# Nanobody variants against a Flavobacterium zinc ribbon protein

The starting design is a 118-residue nanobody that sits across helices and loops of its target, a putative zinc ribbon domain-containing protein from Flavobacterium.

Target: MENKILCQSCGMPLDTEAVKGTEKNGLKNNEYCKYCYENGAFKDSNMNLDEMRNNVKNQMKKLELHENAIQKAVNILPMLKRWKS

Starting design: QVQLVESGGGLVQPGGSLRLSCAASGFTLSDYFMIWVRQAPGKGPEWIAYIYGDEIVYRDDSTKGRFTISRDNAKNTLYLQMTSLKPEDTALYYCARLSLGIRILLYRGPGTQVTVSS

This is the structural model for those sequences.
Amino acid sequence: MENKILCQSCGMPLDTEAVKGTEKNGLKNNEYCKYCYENGAFKDSNMNLDEMRNNVKNQMKKLELHENAIQKAVNILPMLKRWKS
Amino acid sequence: QVQLVESGGGLVQPGGSLRLSCAASGFTLSDYFMIWVRQAPGKGPEWIAYIYGDEIVYRDDSTKGRFTISRDNAKNTLYLQMTSLKPEDTALYYCARLSLGIRILLYRGPGTQVTVSS
């Protein structure tokens, strides 16, 4: 049974090596995906939690998903390591 | 590769029951939002139910007393149990996988036809 590991920035599942981000030395990072984190840094270092919420929400609205699902998805984000205060 | 294959559809009389299956390969089903969707000819897609992890996140009001989403992690298979079927339930039923994150991707299977007719 595979462990559930999520990108600690955006919530994307990290179920393959190809989706994982990288450290400065090129080693795969087990906490962040490649869309959020490469070369030891966040690609969007100025993004805040509200902007990430809006990105997820807008994409789900374009797919016409119900508000219950949208709220569930965006409510995961504050619990991720990147956004905890 | 990611694959979703639906089965269990067919012709059934009004009031009957069917159990649809969605066999997933290439990923762990419980890691994603999984969705049952139906589409009748000439209509847009209808989102029937969503499950994420062990939680049923949404059930459409028109079917929630009759349709139940579930999964079997050992078989990596999603189910839709349908009861009290009506002619208006006639549609192509398919499952979909939705990734969360900064890049939201949706994959769907080819679907299984359900026809409710006397």

Numbering is sequential along each chain, not by an antibody scheme. The binder's CDR1 reaches target Pro13 and Asp15, CDR2 lies along the stretch from Leu65 to Lys72, and CDR3 meets a largely nonpolar surface including Tyr35, Met52, Met60 and Leu63. All structures and binding outcomes here are computed, not measured. Each design is built from and compared with the incumbent, the best design so far.

## Leu100→Asp

Binder Leu100, in CDR3, rests against target Ala73. With aspartate there, the design is far less likely to bind, by the model. No reliable pose emerges, plausibly because burying a charge in nonpolar surroundings is costly.

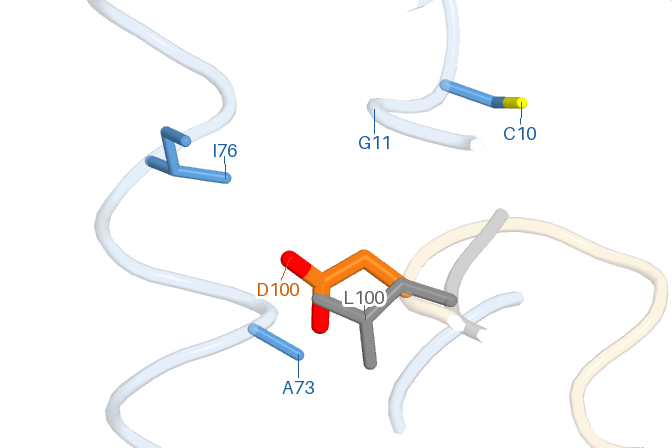
Leu100→Asp near target Cys10, Gly11, Ala73 and Ile76, with the old side chain gray, the new one orange and target residues blue. Each close-up shows one of several predicted models, with close polar atoms joined by dashes; the text follows the consensus of the predictions, so the two can differ.

## Ile104→Phe

In CDR3, Ile104 contacts target Gln59, Met60 and Leu63, and its backbone hydrogen-bonds to Gln59. Phenylalanine makes binding less likely, by the model. The binder cannot be placed with confidence; a rigid ring may fit this helix face poorly.

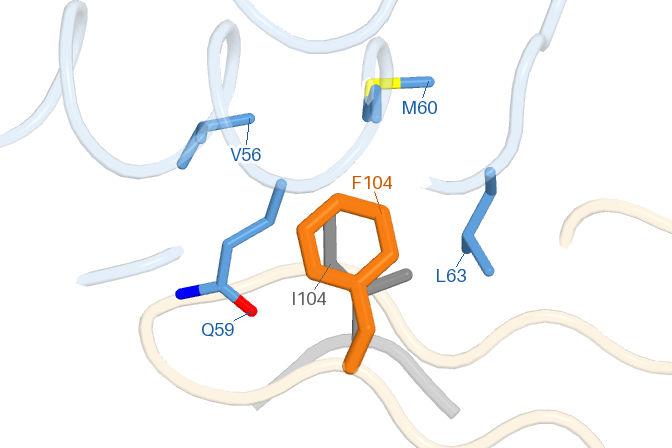
Ile104→Phe beside target Val56, Gln59, Met60 and Leu63.

## Val57→Tyr

Val57, in CDR2, touches target Ala69 and Lys72. The modelled interface improves with tyrosine, and this design becomes the incumbent. The ring lies against target His66, and binder Arg59 gains a salt bridge to target Glu64, while binder Phe33, Tyr58 and Leu100 lose contacts. Pairing a ring with histidine may favor a shifted seating.

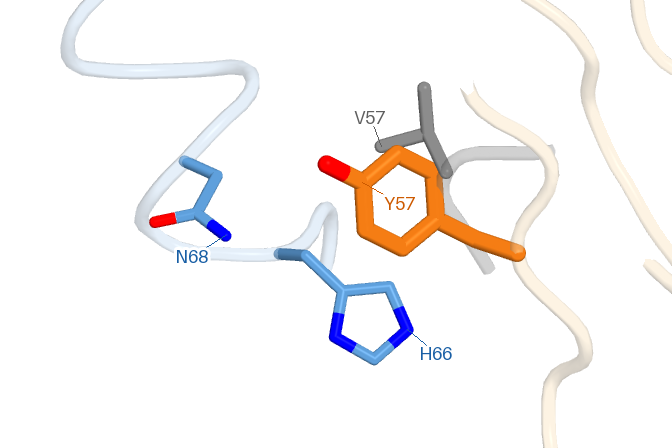
Val57→Tyr with target His66 and Asn68, the old binder superimposed on the new pose.

## Phe33→Trp

Phe33, in CDR1, sits against target Ala69. With tryptophan the modelled interface is essentially unchanged, and the incumbent stays. The larger ring still meets Ala69. Binder Trp47 gains a hydrogen bond to target Glu64 while binder Ile104 leaves Met60, changes that may cancel.

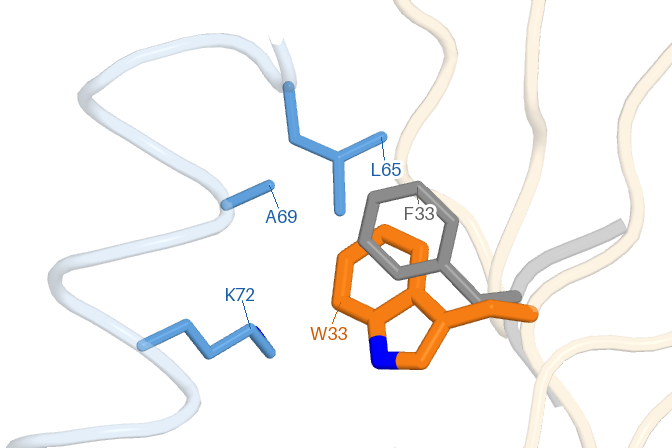
Phe33→Trp near target Leu65, Ala69 and Lys72.

## Asp31→Glu, Tyr32→Trp and Tyr57→Phe

In CDR1, Asp31 only grazes target Met1, Glu2 and Lys4, and Tyr32 contacts Lys4 and Pro13. Binder Tyr57 meets target His66. The modelled interface improves greatly, and all three mutations are carried forward.

Glu31 makes backbone hydrogen bonds to target Met1 and Lys4, Trp32 covers target Lys4, Pro13 and Asp15, and Phe57 reaches target Asn68 as well as His66. Broader aromatic packing may explain the gain, though this design cannot apportion the credit.

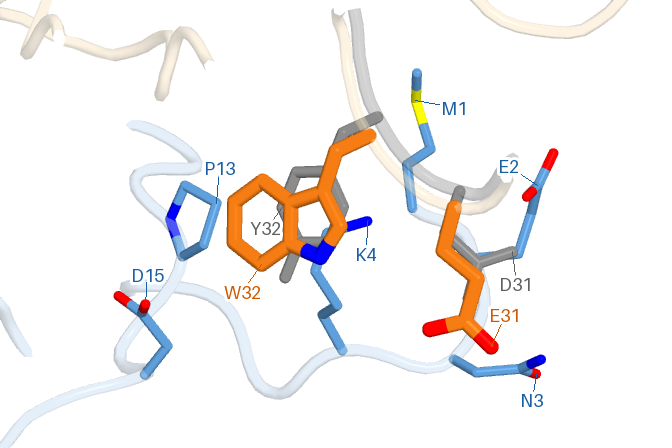
Tyr32→Trp and Asp31→Glu with target Met1 through Lys4, Pro13 and Asp15.

## Tyr52→Leu, Phe57→Asn and Gly101→Glu

In CDR2, Tyr52 touches target Met1, Ala69 and Lys72, and Phe57 touches His66 and Asn68. Gly101, in CDR3, skims target Cys10, Met12 and Val56. By the model, this design is far less likely to bind. It has no dependable pose, and either the lost rings or a charge in a tight space could be responsible.

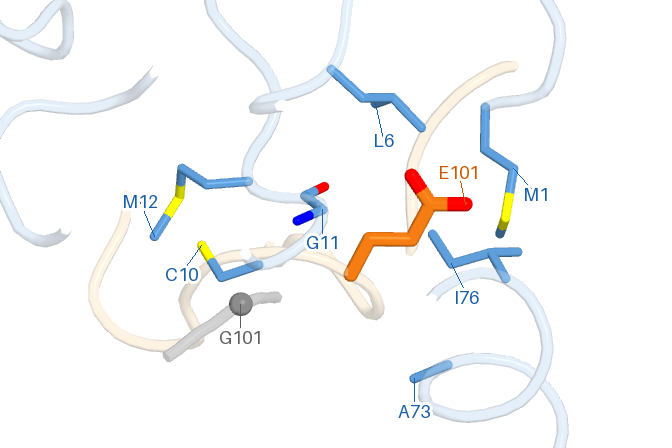
Gly101→Glu near target Cys10, Gly11, Met12 and Ala73, the variant overlaid on the earlier design's pose.

## Phe57→Tyr

Binder Phe57 lies against target His66 and Asn68. Restoring the hydroxyl makes the modelled interface deteriorate. Tyr57 keeps only His66, and binder Tyr52 loses target Ala69 and Lys72. The plain ring apparently seats better, suggesting that phenylalanine contributes to the earlier combined gain.

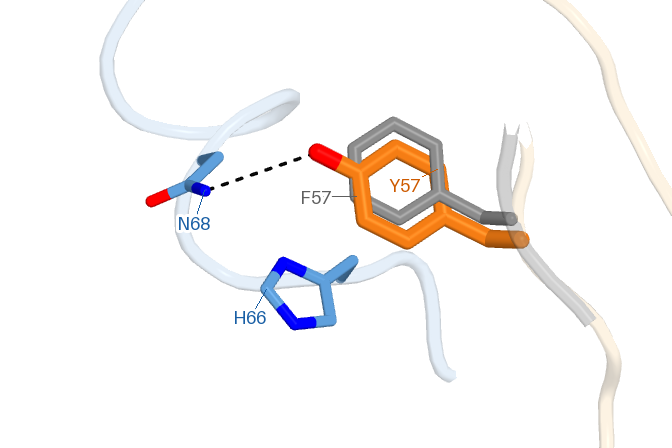
Phe57→Tyr beside target His66 and Asn68.

## Arg97→Pro, Gly101→Ile and Leu105→Asn

Within CDR3, Arg97 forms a salt bridge with target Asp15, Gly101 lies near target Cys10, Met12 and Val56, and Leu105 contacts target Met12 and Tyr35. Binding becomes far less likely, by the model, and no convincing pose appears. Lost charge pairing, backbone strain, crowding and lost nonpolar contact are all possible causes.

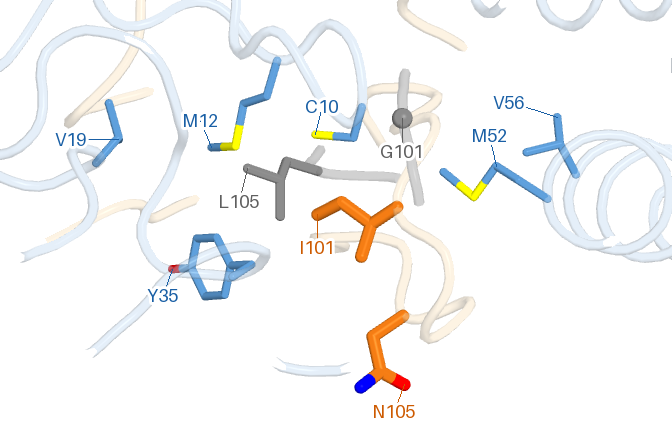
Gly101→Ile and Leu105→Asn among target Cys10, Met12, Tyr35 and Val56.

## Tyr52→Ala, Ser99→Val and Ile102→Val

Binder Tyr52 meets target Met1, Ala69 and Lys72. In CDR3, Ser99 touches target Pro13, and Ile102 nestles against target Cys10, Cys36 and Met52. The modelled interface deteriorates sharply. Both valines keep their predecessors' contacts, but Ala52 makes no lasting contact, and binder Phe33 and Trp47 leave target Leu65. The missing tyrosine is a likely cause, though it is not isolated.

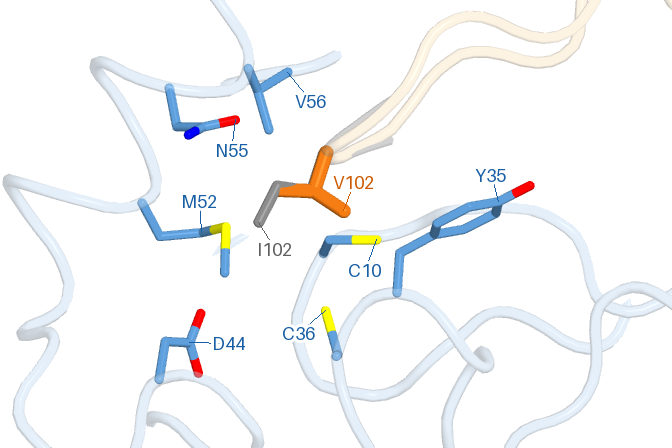
Ile102→Val with target Cys10, Tyr35, Cys36 and Met52.

## Gly53→Asp

Gly53, in CDR2, hardly reaches target Lys72. With aspartate the design is more likely to bind, by the model, and becomes the incumbent. Asp53 forms a salt bridge with Lys72, and binder Tyr52 gains a hydrogen bond to the backbone of target Ala73. Another carboxylate beside the lysine probably helps anchor CDR2 on this helix.

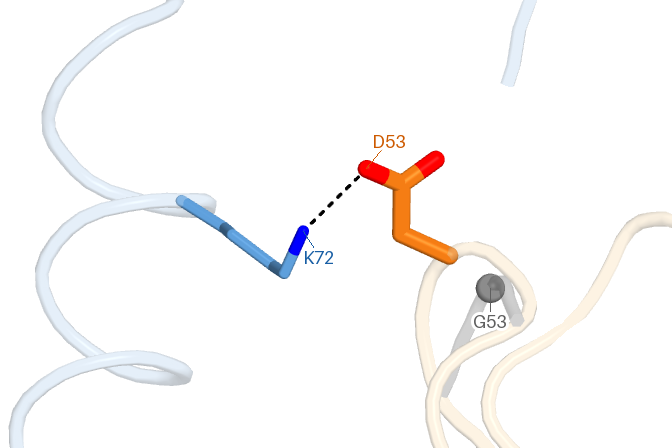
Gly53→Asp beside target Lys72.

## Ser99→Val

Binder Ser99, which touches target Pro13, now changes alone. The modelled interface deteriorates. Valine still meets Pro13, and the CDR3 backbone gains hydrogen bonds to target Gln59, while binder Tyr50 loses its packing against His66. These contacts do not clearly explain the decline.

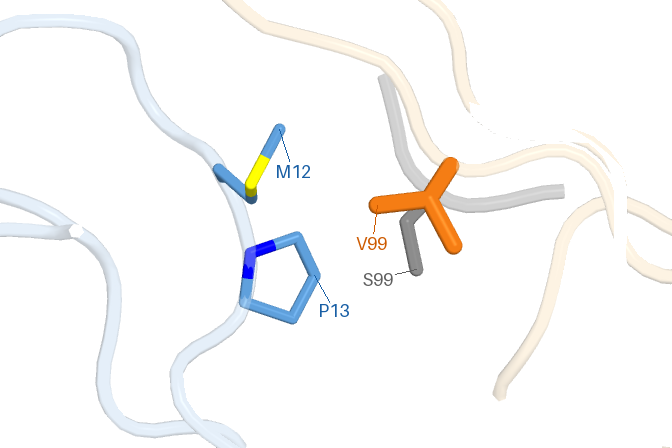
Ser99→Val next to target Met12 and Pro13.

## Glu55→Tyr

Glu55, in CDR2, hydrogen-bonds to target Asn68 and forms a salt bridge with Lys72. Tyrosine leaves the design far less likely to bind, by the model. The ring merely brushes Asn68, and binder Phe33 and Trp47 lose target Leu65. The charge pair seems to steady the wider interface, even with binder Asp53 present.

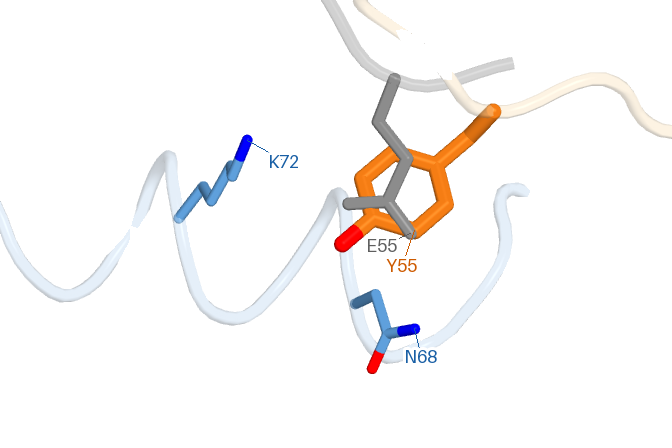
Glu55→Tyr with target Asn68 and Lys72.

## Gly101→Tyr

Binder Gly101 makes only glancing contact with target Cys10, Met12 and Val56. By the model, tyrosine makes binding far less likely. As in the designs carrying glutamate or isoleucine here, no trustworthy pose results. This lone mutation suggests that the loop needs glycine's small size or backbone freedom.

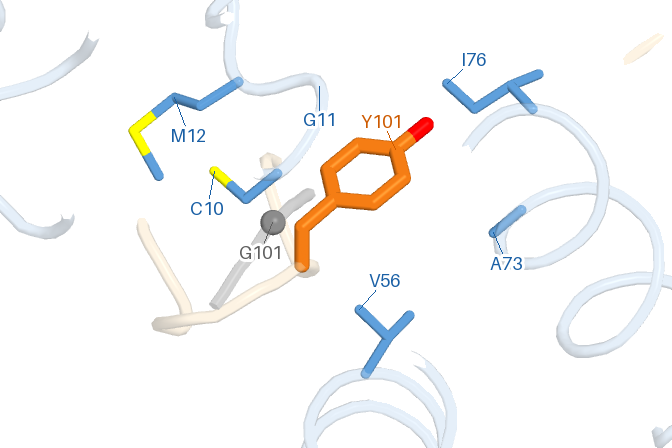
Gly101→Tyr among target Cys10, Met12, Val56, Ala73 and Ile76.

## Arg103→Ile, Ile104→Trp and Leu105→Tyr

In CDR3, Arg103 leans on target Tyr35, Ile104 on target Gln59, Met60 and Leu63, and Leu105 on target Met12 and Tyr35. The modelled interface deteriorates severely.

Ile103 adds target Met12, whereas Trp104 loses target Met60. Tyr105 trades target Tyr35 for Val19 and a hydrogen bond to Asp15. Despite the new contacts, the bulkier rings may spoil the loop's fit, although no single mutation can be blamed.

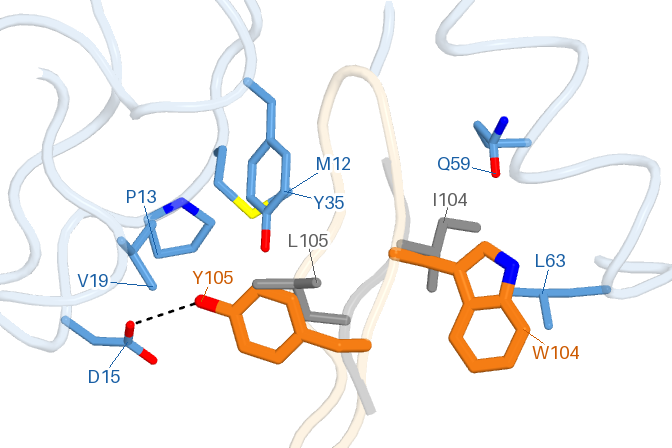
Leu105→Tyr and Ile104→Trp with target Met12, Asp15, Val19, Tyr35, Gln59 and Leu63.

## Tyr52→Ala, Phe57→Leu and Tyr58→Arg

In CDR2, Tyr52 contacts target Ala69, Lys72 and Ala73, and Phe57 covers His66, Asn68 and Ala69. The backbone of binder Tyr58 hydrogen-bonds to His66. This design is far less likely to bind, by the model. Ala52 and Arg58 make no persistent contact, and Leu57 only skims target His66 and Ala69. Removing these rings together probably strips away much of CDR2's packing surface.

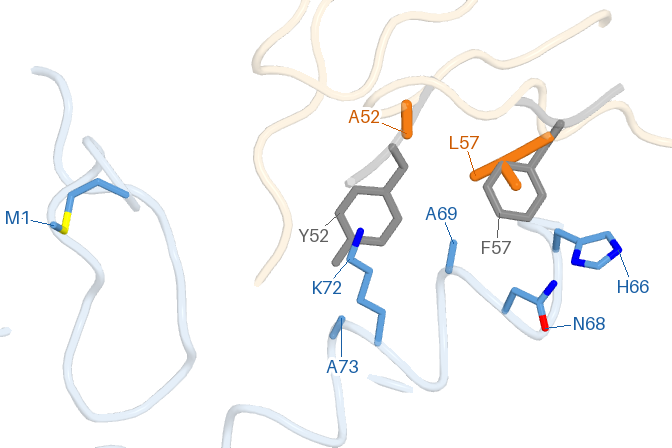
Phe57→Leu and Tyr52→Ala near target His66, Asn68, Ala69, Lys72 and Ala73.

## Phe57→Trp

Binder Phe57 spans target His66, Asn68 and Ala69. With tryptophan the modelled interface deteriorates greatly. The new ring retains only His66, and binder Trp47 loses target Leu65 and His66. The indole seems too large for a site that suits a six-membered ring.

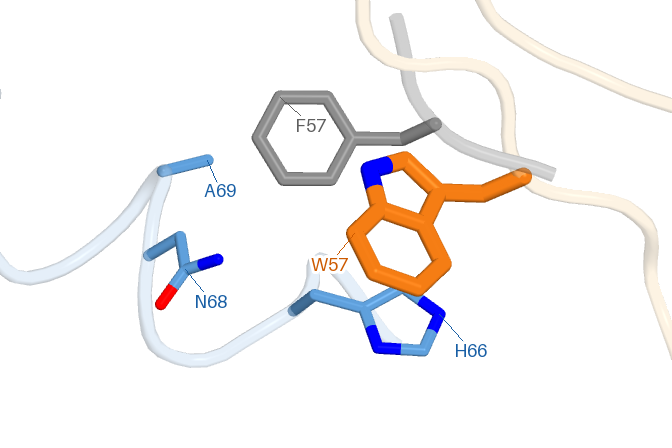
Phe57→Trp beside target His66, Asn68 and Ala69.

## The mutations carried forward

The best design combines Asp31→Glu, Tyr32→Trp, Gly53→Asp and Val57→Phe. By the model, it is far more likely to bind than the start, and its interface is predicted with confidence.

Final design: QVQLVESGGGLVQPGGSLRLSCAASGFTLSEWFMIWVRQAPGKGPEWIAYIYDDEIFYRDDSTKGRFTISRDNAKNTLYLQMTSLKPEDTALYYCARLSLGIRILLYRGPGTQVTVSS

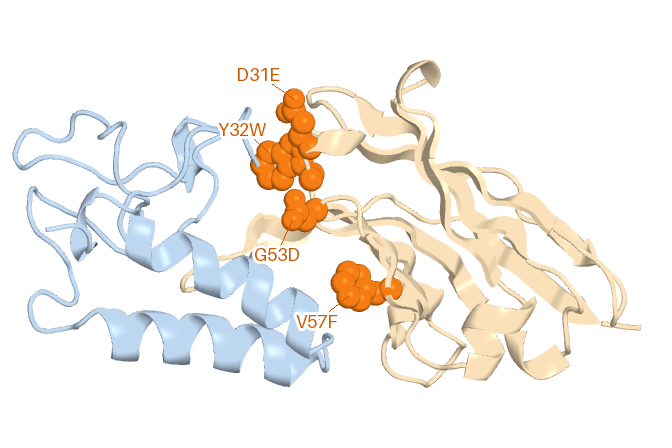
The whole final complex, with the target pale blue, the binder pale orange and side chains that differ from the start as orange spheres.

## What the target wants from a binder

Along target Leu65 to Ala73, the predictions favor aromatic packing flanked by charge pairs. Binder Phe33, Trp47, Tyr50, Tyr52 and Phe57 supply the rings, and position 57 prefers phenylalanine to tyrosine or tryptophan. Acids at binder positions 53 and 55 pair with target Lys72, while binder Arg59 pairs with Glu64.

Near the target's N-terminus, the favored design has Glu31 and Trp32, tested only in combination, and binder Arg97 pairs with target Asp15. In CDR3, the predictions favor keeping aliphatic Leu100, Ile102, Ile104 and Leu105, with serine at 99 and glycine at 101. The case for positions 102 and 105 rests only on contacts and combined mutations.

The predictions disfavor aspartate at binder position 100, bulk at 101, aromatic rings at 104, loss of the acid at 55 and stripping the rings from CDR2. Sparse contact alone does not signal room to grow: binder Gly53 and Gly101 both make little, yet only position 53 is predicted to benefit from a side chain.